# Fitting a nanobody to a nitroreductase

The surface covered by this nanobody belongs to a nitroreductase from Mycobacteriales. It centres on an exposed strand that offers backbone hydrogen bonds, with an arginine toward one end and leucines and aromatic rings toward the other.

The target sequence is: MAEKQTPFFISKIAKYLLKPMSQSNSWLYRRTGGRVMGSLGGRDLCLLTTIGRKSGQERTQALLYVADGDDVLLVAAQGGLPKNPMWLLNLRADPHVRIQRGPTTMPMIAHEVDDAERAELWPRLVKHYSGWGQYQSWTDRVIPVVRCTPA

The starting nanobody is: QVQLVESGGGSVQAGGSLRLSCAASGKTLSGLVIGWFRQAPGKEREGVAALSSVIGLTYYADSVKGRFTVSLDNAKNTVYLQMNSLKPEDTALYYCAAGPDPDSLSLYPEYYDYWGQGTQVTVSA

Predicted starting complex, target first:
């Protein structure tokens, strides 16, 4: 279950941590090529590159991810809004993506998991970031989960 | 609806610093992704930095890494962009933007729904 005090505690702690971490971020960011201070509470970002479905151009953004062996799991939450994020629409049109974790970028194939796999994964995903559970409670849209496998 | 007002722009010599502010009204910024963008004359608008206080993470364009820092003051509902070691190529109109997906930090303008009017930054050689 989501941590009930997590939004308040994280918001209060994040205010203090973000200010000094932003200063430390600059130093650690330069030493690590941008990897270390991109996370708080054990959560990490990847860079997902998709092909824009309208433009045909590459689009890269940083997302929370969950590693599953060599696979990468992504959650198309869009903050709990009833619409899908643009990156999901892009990878539906062209599932060939690239994912950068730290200094390493890998070509991957993205696919939305079916309902059975989603049900198996969802408790683990919410344990990793409880906000996804809260977002799901705000919308009738079943928030898609995407598994990316090495190409 | 979110209204965003940037301030803090101005003129500075190369090597100097400026701090931009983006005050928000209508909604708290803590549930949104916040981006800083810039547009130099004759160029495309480009993403500079993004922040989500929901997941506690930031993301910077390569051109500003190590020099710019984004931060949020929840009590003032204000996002800051601290710009250090400024270069003439940082000269631009700087915009604050907010988007609905705090889990995705994007430097592309089409991922943001709300925009400020911009504040001018000029860096002389």
């Amino acid at each position: 279950m989501a941590e009930k005090q997590t939004p308040f505690f994280i918001s209060k702690i994040a205010k203090y941590l973000l200010k000094p971490m932003s200063q430390s971020n600059s130093w650690l960011y330069r030493r690590t090529g941008g990897r270390v201070m991109g996370s708080l509470g054990g959560r990490d970002l990847c860079l997902l590159t998709t092909i824009g479905r309208k433009s045909g151009q590459e689009r890269t953004q940083a997302l929370l991810y969950v590693a599953d062996g060599d696979d990468v799991l992504l959650v198309a939450a869009q903050g709990g809004l009833p619409k899908n994020p643009m990156w999901l629409l892009n990878l539906r049109a062209d599932p060939h993506v690239r994912i950068q974790r730290g200094p390493t970028t890998m070509p991957m194939i993205a696919h939305e998991v079916d309902d059975a796999e989603r049900a198996e994964l969802w408790p683990r995903l919410v344990k990793h970031y409880s906000g996804w559970g809260q977002y799901q409670s705000w919308t009738d849209r079943v928030i898609p989960v995407v598994r990316c496998t090495p190409a | 609806q979110v209204q965003l007002v940037e301030s803090g722009g101005g003129s500075v010599q190369a090597g100097g610093s400026l701090r931009l502010s983006c005050a928000a009204s209508g909604k708290t910024l803590s549930g949104l992704v916040i981006g800083w963008f810039r547009q130099a004359p004759g160029k495309e608008r480009e993403g500079v930095a993004a922040l989500s206080s929901v997941i506690g993470l930031t993301y910077y364009a390569d051109s500003v890494k190590g020099r710019f820092t984004v931060s949020l003051d929840n009590a003032k509902n204000t996002v800051y962009l601290q710009m250090n070691s400024l270069k003439p190529e940082d000269t631009a109109l700087y915009y604050c933007a907010a988007g609905p997906d705090p889990d995705s930090l994007s430097l592309y303008p089409e991922y943001y729904d709300y925009w400020g009017q911009g504040t001018q930054v000029t860096v002389s050689a």

Residues are numbered sequentially along each chain, with no antibody numbering scheme. All structures and outcomes here come from computation, so they are plausible predictions that no experiment has checked.

At the start, the binder's CDR3 loop lies along target residues R59 to A62 and reaches Q78 and W132, while CDR2 covers target L45, L47, L64 and Y129. Each variant is made from the best design so far, called the baseline, and compared with it.

## CDR3 along the target strand

Does S104A, in CDR3, leave the binder's predicted affinity intact? Yes, it stays about the same. The serine only grazes target Q61, A62, L63 and W87, whereas alanine rests against Q61. The binder moves and gives up some other contacts, including the hydrogen bond from its D103 to target W132. The serine hydroxyl seems dispensable here, but removing it gains nothing, so the baseline is unchanged.

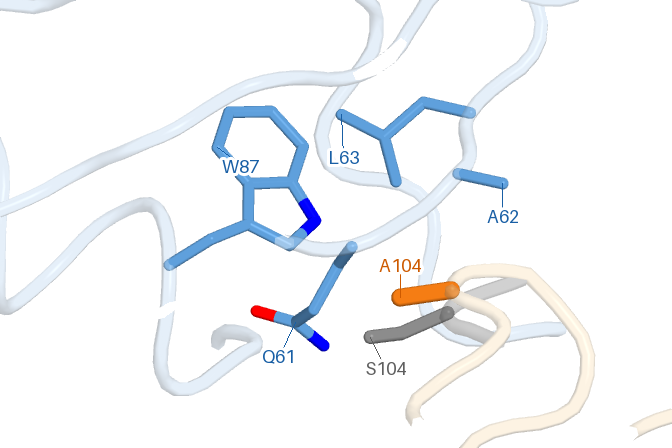
S104A beside target Q61, A62, L63 and W87, with the old binder laid onto the new pose; in close-ups the old side chain is gray, the new one orange and target residues blue. Dashes in these pictures mark polar contacts in a single prediction; the text counts only contacts that most of the models share.

Might the L105T variant be expected to bind the target more poorly? Yes, poorer binding is expected. Binder L105 pairs its backbone with that of target A62, and with threonine the binder cannot be placed reliably. Threonine has the same backbone groups, so the likely problem is its shorter, more polar side chain, which may support this stretch of loop less well. Leucine stays.

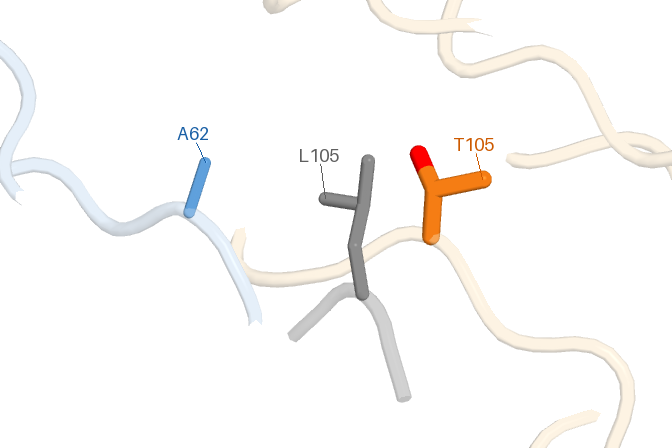
L105T next to target A62.

Suppose someone swaps in S106V, one step further along CDR3. Would that be a predicted upgrade for binding? No, the prediction is a downgrade. The serine makes only glancing contact with target Q61, yet the valine variant finds no dependable position on the target. Direct contacts explain little, though a branched, nonpolar side chain may disturb the loop's shape. Serine is retained.

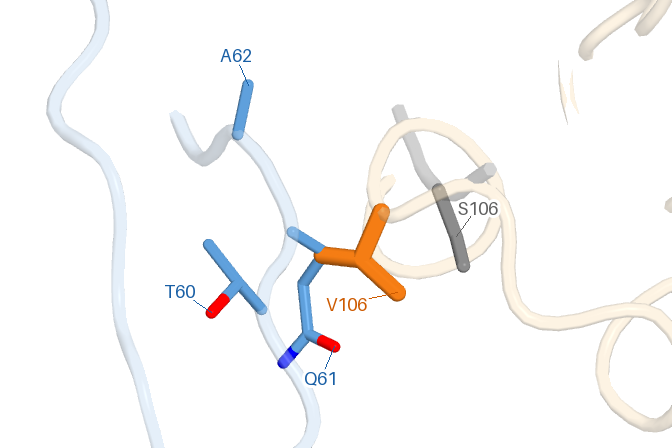
S106V laid onto the earlier design's pose, near target T60, Q61 and A62.

Relative to the baseline, is the Y111D variant modelled as a tighter or a looser binder? Tighter, by this prediction. The CDR3 tyrosine hydrogen-bonds to target Q61 and lies against Q61 and M86. Aspartate trades these contacts for a salt bridge with target R59 as the binder resettles. Binder E110 already pairs with that arginine in the starting design, and more negative charge nearby appears to be worth more than the ring. Y111D is carried forward.

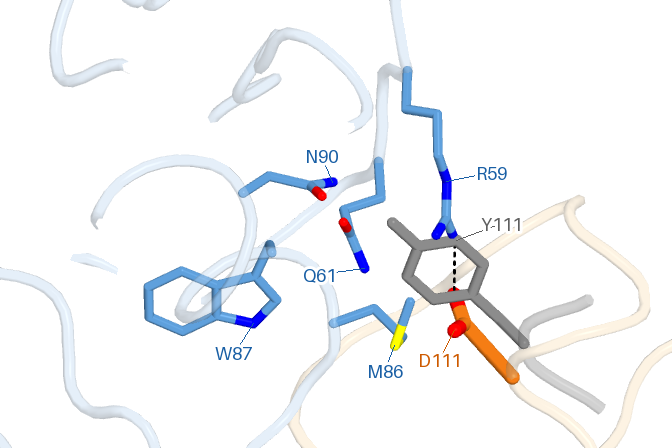
Y111D among target R59, Q61, M86 and W87.

## Around the target's leucines and aromatic rings

Is the I55L variant, altered in CDR2, predicted to bind the target more tightly than the baseline? Yes, tighter binding is predicted. In the current baseline, isoleucine touches target L64, while leucine, in a shifted pose, reaches both L64 and Y129. The two side chains are equal in size, but leucine branches farther from the backbone, which probably suits the patch in this arrangement. I55L joins the baseline.

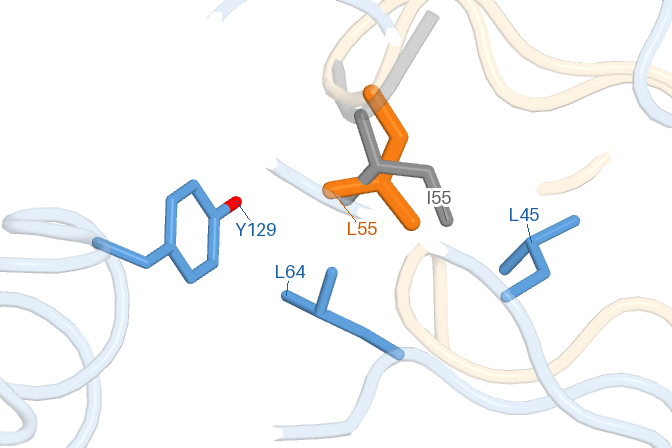
I55L with target L45, L64 and Y129, the old binder laid onto the new pose.

If we swap in L105F, is the binder expected to hold onto the target any differently? Yes, its predicted hold weakens. Phenylalanine keeps the backbone hydrogen bond to target A62, but leans on A62 where leucine meets target L45. The binder shifts, its Y59 leaves target A62, and its S104 loses a hydrogen bond to target Q61. Since both threonine and phenylalanine fare worse, leucine's size and shape seem to matter, and it stays.

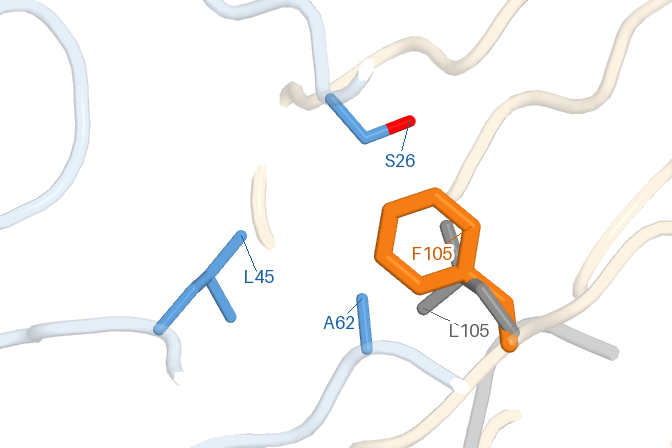
L105F near target S26, L45 and A62.

Does D103E, in CDR3, leave the computed affinity intact? Yes, it is computed to be much the same. Both acids pair their backbone with target L64 and hydrogen-bond to target W132. The longer glutamate also presses against those residues, but that gain may be offset by the cost of keeping a charge in largely nonpolar surroundings. The baseline keeps aspartate.

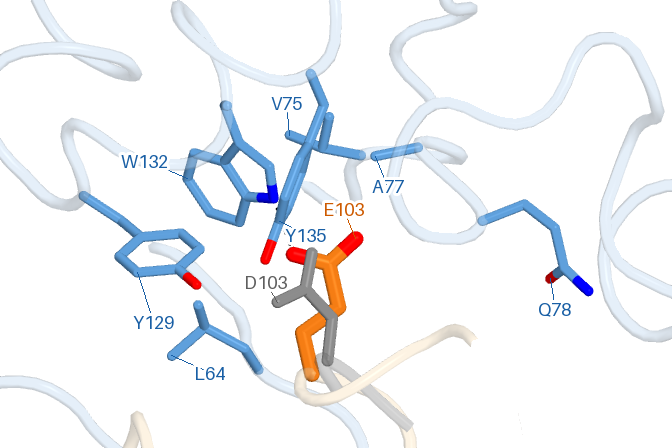
D103E with target L64, Y129, W132 and Y135.

Might the D103L variant be expected to bind more poorly? No, it is predicted to bind better. Leucine gives up the hydrogen bond to target W132, preserves the backbone pairing with L64, and nestles against L64, Y129 and W132. Glutamate adds packing without benefit, so the comparison suggests that this site prefers an uncharged, hydrophobic occupant. A hydrogen bond can be worth losing when the group that makes it must shed water to get there. D103L is carried forward.

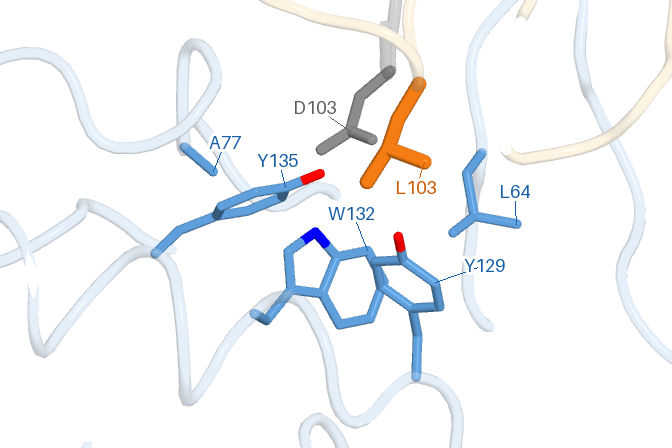
D103L among target L64, A77, Y129, W132 and Y135.

## The flanks of CDR3 and nearby CDR2

Suppose someone swaps in L57Q/D101T. Would that be an upgrade for predicted binding? No, it is modelled as a large downgrade. In CDR2, glutamine still meets target L45 as leucine does, though it brings a polar amide to a greasy partner. In CDR3, aspartate rests on target Q78, whereas threonine merely brushes G79. The binder also moves, and its Y59 loses target A62. Either substitution could be responsible, and neither is kept.

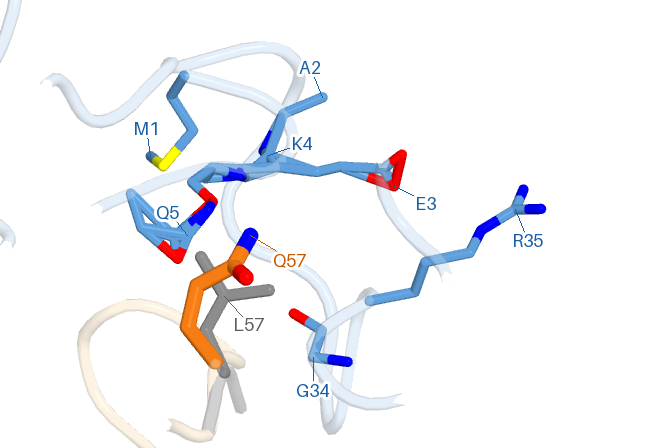
L57Q with the old binder laid onto the new pose, showing target M1 to Q5, G34 and R35.

Relative to the baseline, is D101E/Y108E predicted to be a tighter or a looser binder? Far looser, in the prediction. In the baseline, binder D101 lies against target Q78, while binder Y108 covers target R59 and T60 and hydrogen-bonds to the T60 backbone. With both changed to glutamate, no trustworthy bound arrangement emerges. Putting an acid near R59 is evidently no general recipe, although this pair cannot show which substitution does the harm. The baseline stands.

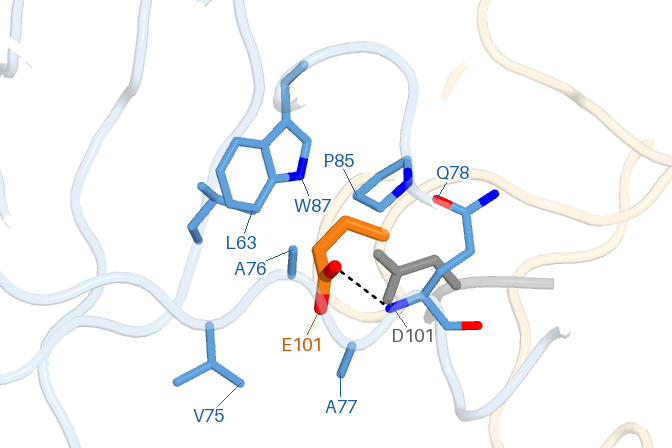
D101E, from the D101E/Y108E variant, with target L63, A77, Q78 and W87.

Is the D101E/Y108I variant expected to bind the target more tightly than the baseline? No, much weaker binding is expected. Again the binder has no reliable placement, so there are no new contacts to compare with the old ones at target Q78, R59 and T60. Isoleucine is hydrophobic but lacks tyrosine's flat ring and hydroxyl. That may matter, but so may the D101E shared by both pairs. This variant is also dropped.

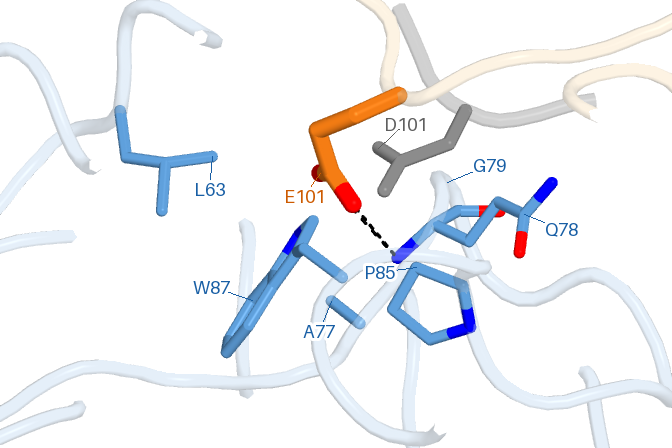
D101E, from the D101E/Y108I variant, with target A77, Q78, G79 and P85.

If we swap in E110G, does the modelled hold on the target change? Yes, the binder is predicted to lose much of its grip. Glutamate forms a salt bridge with target R59, while glycine only skims M86. As the binder moves, its T58 gains a hydrogen bond to target S11 and its Y59 leaves target A62. The missing charge pair is a likely cause, perhaps along with the flexibility that glycine adds to CDR3. E110 stays.

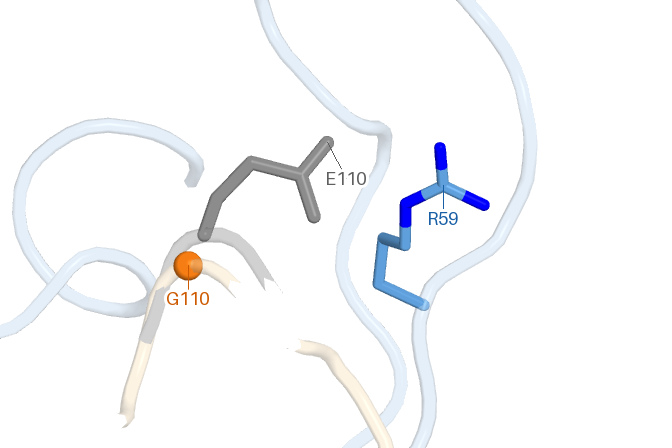
E110G beside target R59.

Does Y108D alone leave predicted affinity intact? No, predicted affinity drops sharply. Tyrosine spreads over target R59 and T60 and bonds to the T60 backbone, whereas the aspartate variant cannot be positioned with any certainty. A short acid probably cannot replace the ring's reach and surface. Losing Y108 could therefore be enough to explain both D101E pairs, which leaves the effect of D101E itself unknown. Tyrosine is retained.

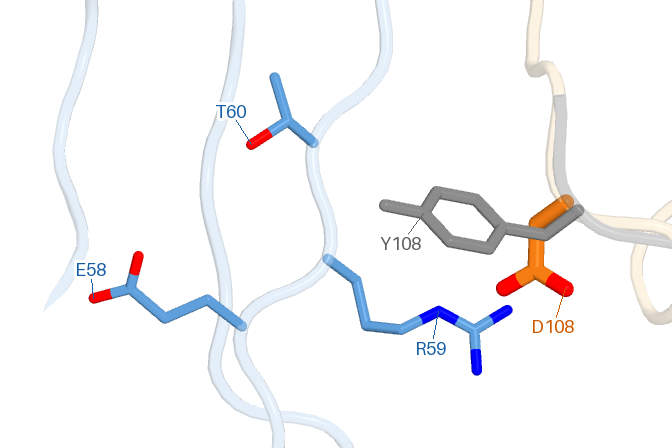
Y108D laid onto the earlier design's pose, near target E58, R59 and T60.

## Across CDR1, CDR2 and CDR3

Might L32P/L57A be expected to bind the target more poorly? No, better binding is expected. In CDR1, L32 has no lasting contact, but proline sits against target F8 and F9, near the N-terminus. In CDR2, shortening L57 to alanine leaves only light contact with target M37, G38 and L45. The pose changes, bringing binder framework residue V2 onto target F8, and binder A24 onto F8 and F9. The gain could come from the new packing, the room freed at position 57, or both. The pair is carried forward.

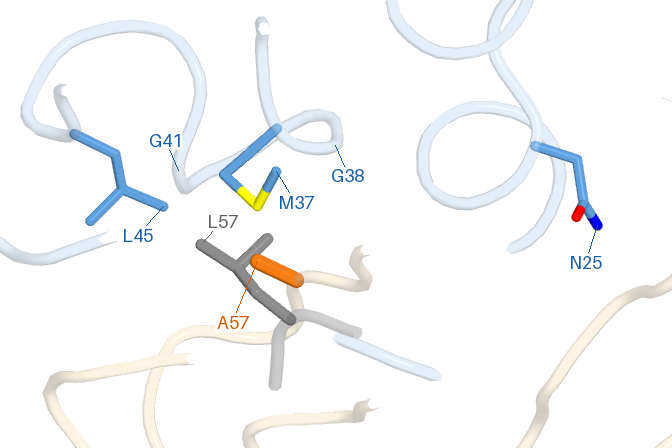
L57A near target M37, G38 and L45.

Suppose someone swaps in L51I/S53I, both in CDR2. Would that be a computed upgrade for binding? No, it comes out as a predicted downgrade. Position 51 has no regular partner on the target before or after, and isoleucine at 53 loses serine's faint contact with target F9. The binder shifts, its A24 leaves target F8, and its I34 and L72 leave F9. The effect may be indirect, through the binder's own packing. Neither substitution is kept.

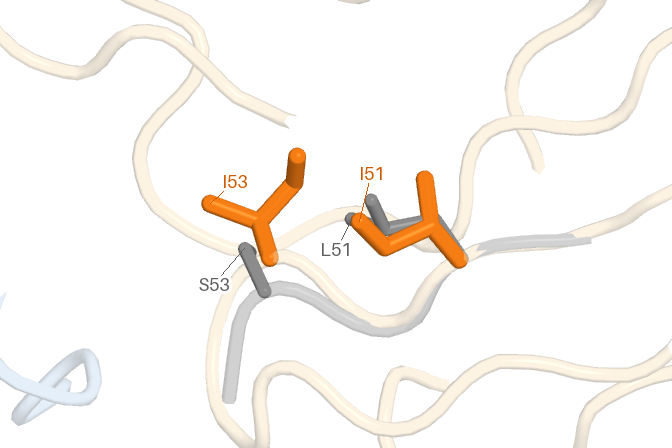
S53I and L51I, with the old binder laid onto the new pose and no target residue close enough to draw.

Relative to the baseline, is P32K/L55I a tighter or a looser binder in the prediction? Neither, as computed affinity roughly matches. Lysine loses proline's contacts with target F8 and F9, and binder V2 and A24 come away from those rings too. Either side chain at 55 now touches target L45, which binder A57 also reaches in the variant. The substitutions may offset each other, or P32 and L55 may matter less here than their earlier gains suggest. The baseline is unchanged.

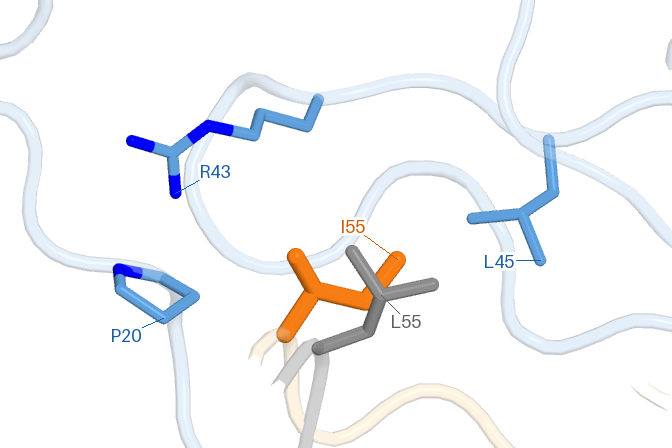
L55I with target P20, R43 and L45.

Is the L103W variant predicted to bind more tightly than the baseline? No, predicted binding is far weaker. Like leucine, tryptophan pairs its backbone with target L64 and contacts L64, Y129, W132 and Y135. Elsewhere, binder A24 loses target F9, but the contacts hardly explain so large a drop. The bulky ring may fit only under strain, since touching the same residues does not guarantee an equally good fit. Leucine stays.

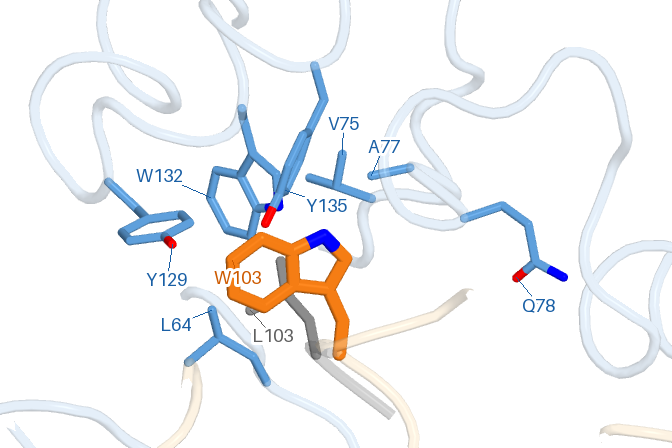
L103W among target L64, Y129, W132 and Y135.

If we swap in T28I/S104H, is the binder expected to hold on any differently? Yes, it is predicted to hold on better. In CDR1, isoleucine keeps threonine's contact with target F8, though a backbone hydrogen bond to target T6 disappears. In CDR3, histidine keeps serine's hydrogen bond to target Q61 and adds packing against Q61, L63 and W87. Binder D101 gains a hydrogen bond to the target Q78 backbone, while binder L55, L103 and L105 lose packing with target L45, Y135 and A62, respectively. Histidine plausibly fills space that serine leaves empty, but neither substitution is tested alone. Both are kept.

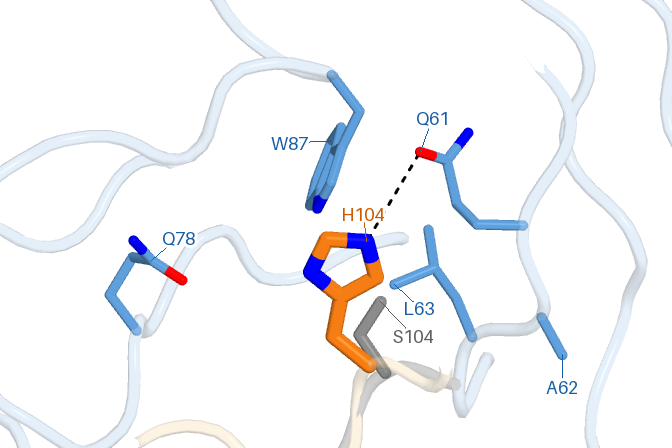
S104H with target Q61, L63, Q78 and W87.

## The interface as a whole

The best design carries T28I/L32P/I55L/L57A/D103L/S104H/Y111D. It is predicted to bind far better than the starting nanobody, and its interface is modelled with confidence.

Its sequence is: QVQLVESGGGSVQAGGSLRLSCAASGKILSGPVIGWFRQAPGKEREGVAALSSVLGATYYADSVKGRFTVSLDNAKNTVYLQMNSLKPEDTALYYCAAGPDPLHLSLYPEDYDYWGQGTQVTVSA

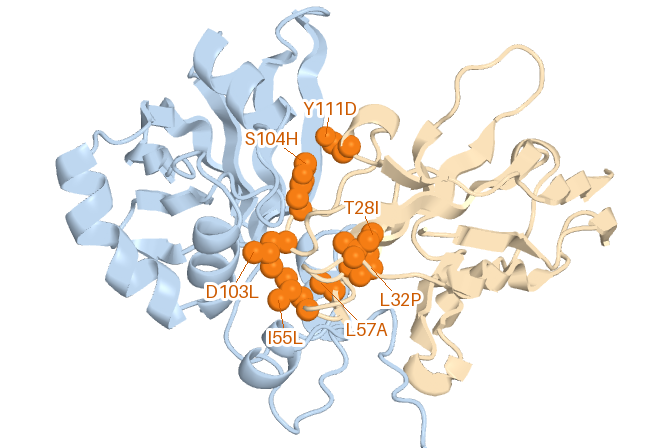
The whole final complex, with the target pale blue, the binder pale orange and the side chains that differ from the start as orange spheres.

The predictions favor a binder whose CDR3 pairs its backbone with the target strand, position 103 with target L64 and position 105 with target A62. Leucine does best of the residues tried at both. Between them, histidine at 104 offers a hydrogen bond along with packing, though its benefit is seen only together with I28. Near target R59, the predictions favor tyrosine at binder position 108 and glutamate at 110. Aspartate is preferred to tyrosine at 111, even though its salt bridge does not persist in the final complex.

Around this core, nonpolar residues of CDR1 and the framework cover target F8 and F9, while binder T58, Y59, Y60 and D62 engage the target loop carrying R35 and M37. Proline at 32, leucine at 55 and alanine at 57 suit this arrangement, but none is shown to be essential.

The predictions argue against replacing binder Y108 or E110, placing an acid or tryptophan at 103, or putting threonine or phenylalanine at 105 or valine at 106. They also favor leaving binder D101, L51 and S53 alone, with less certainty, because those positions change only in paired substitutions.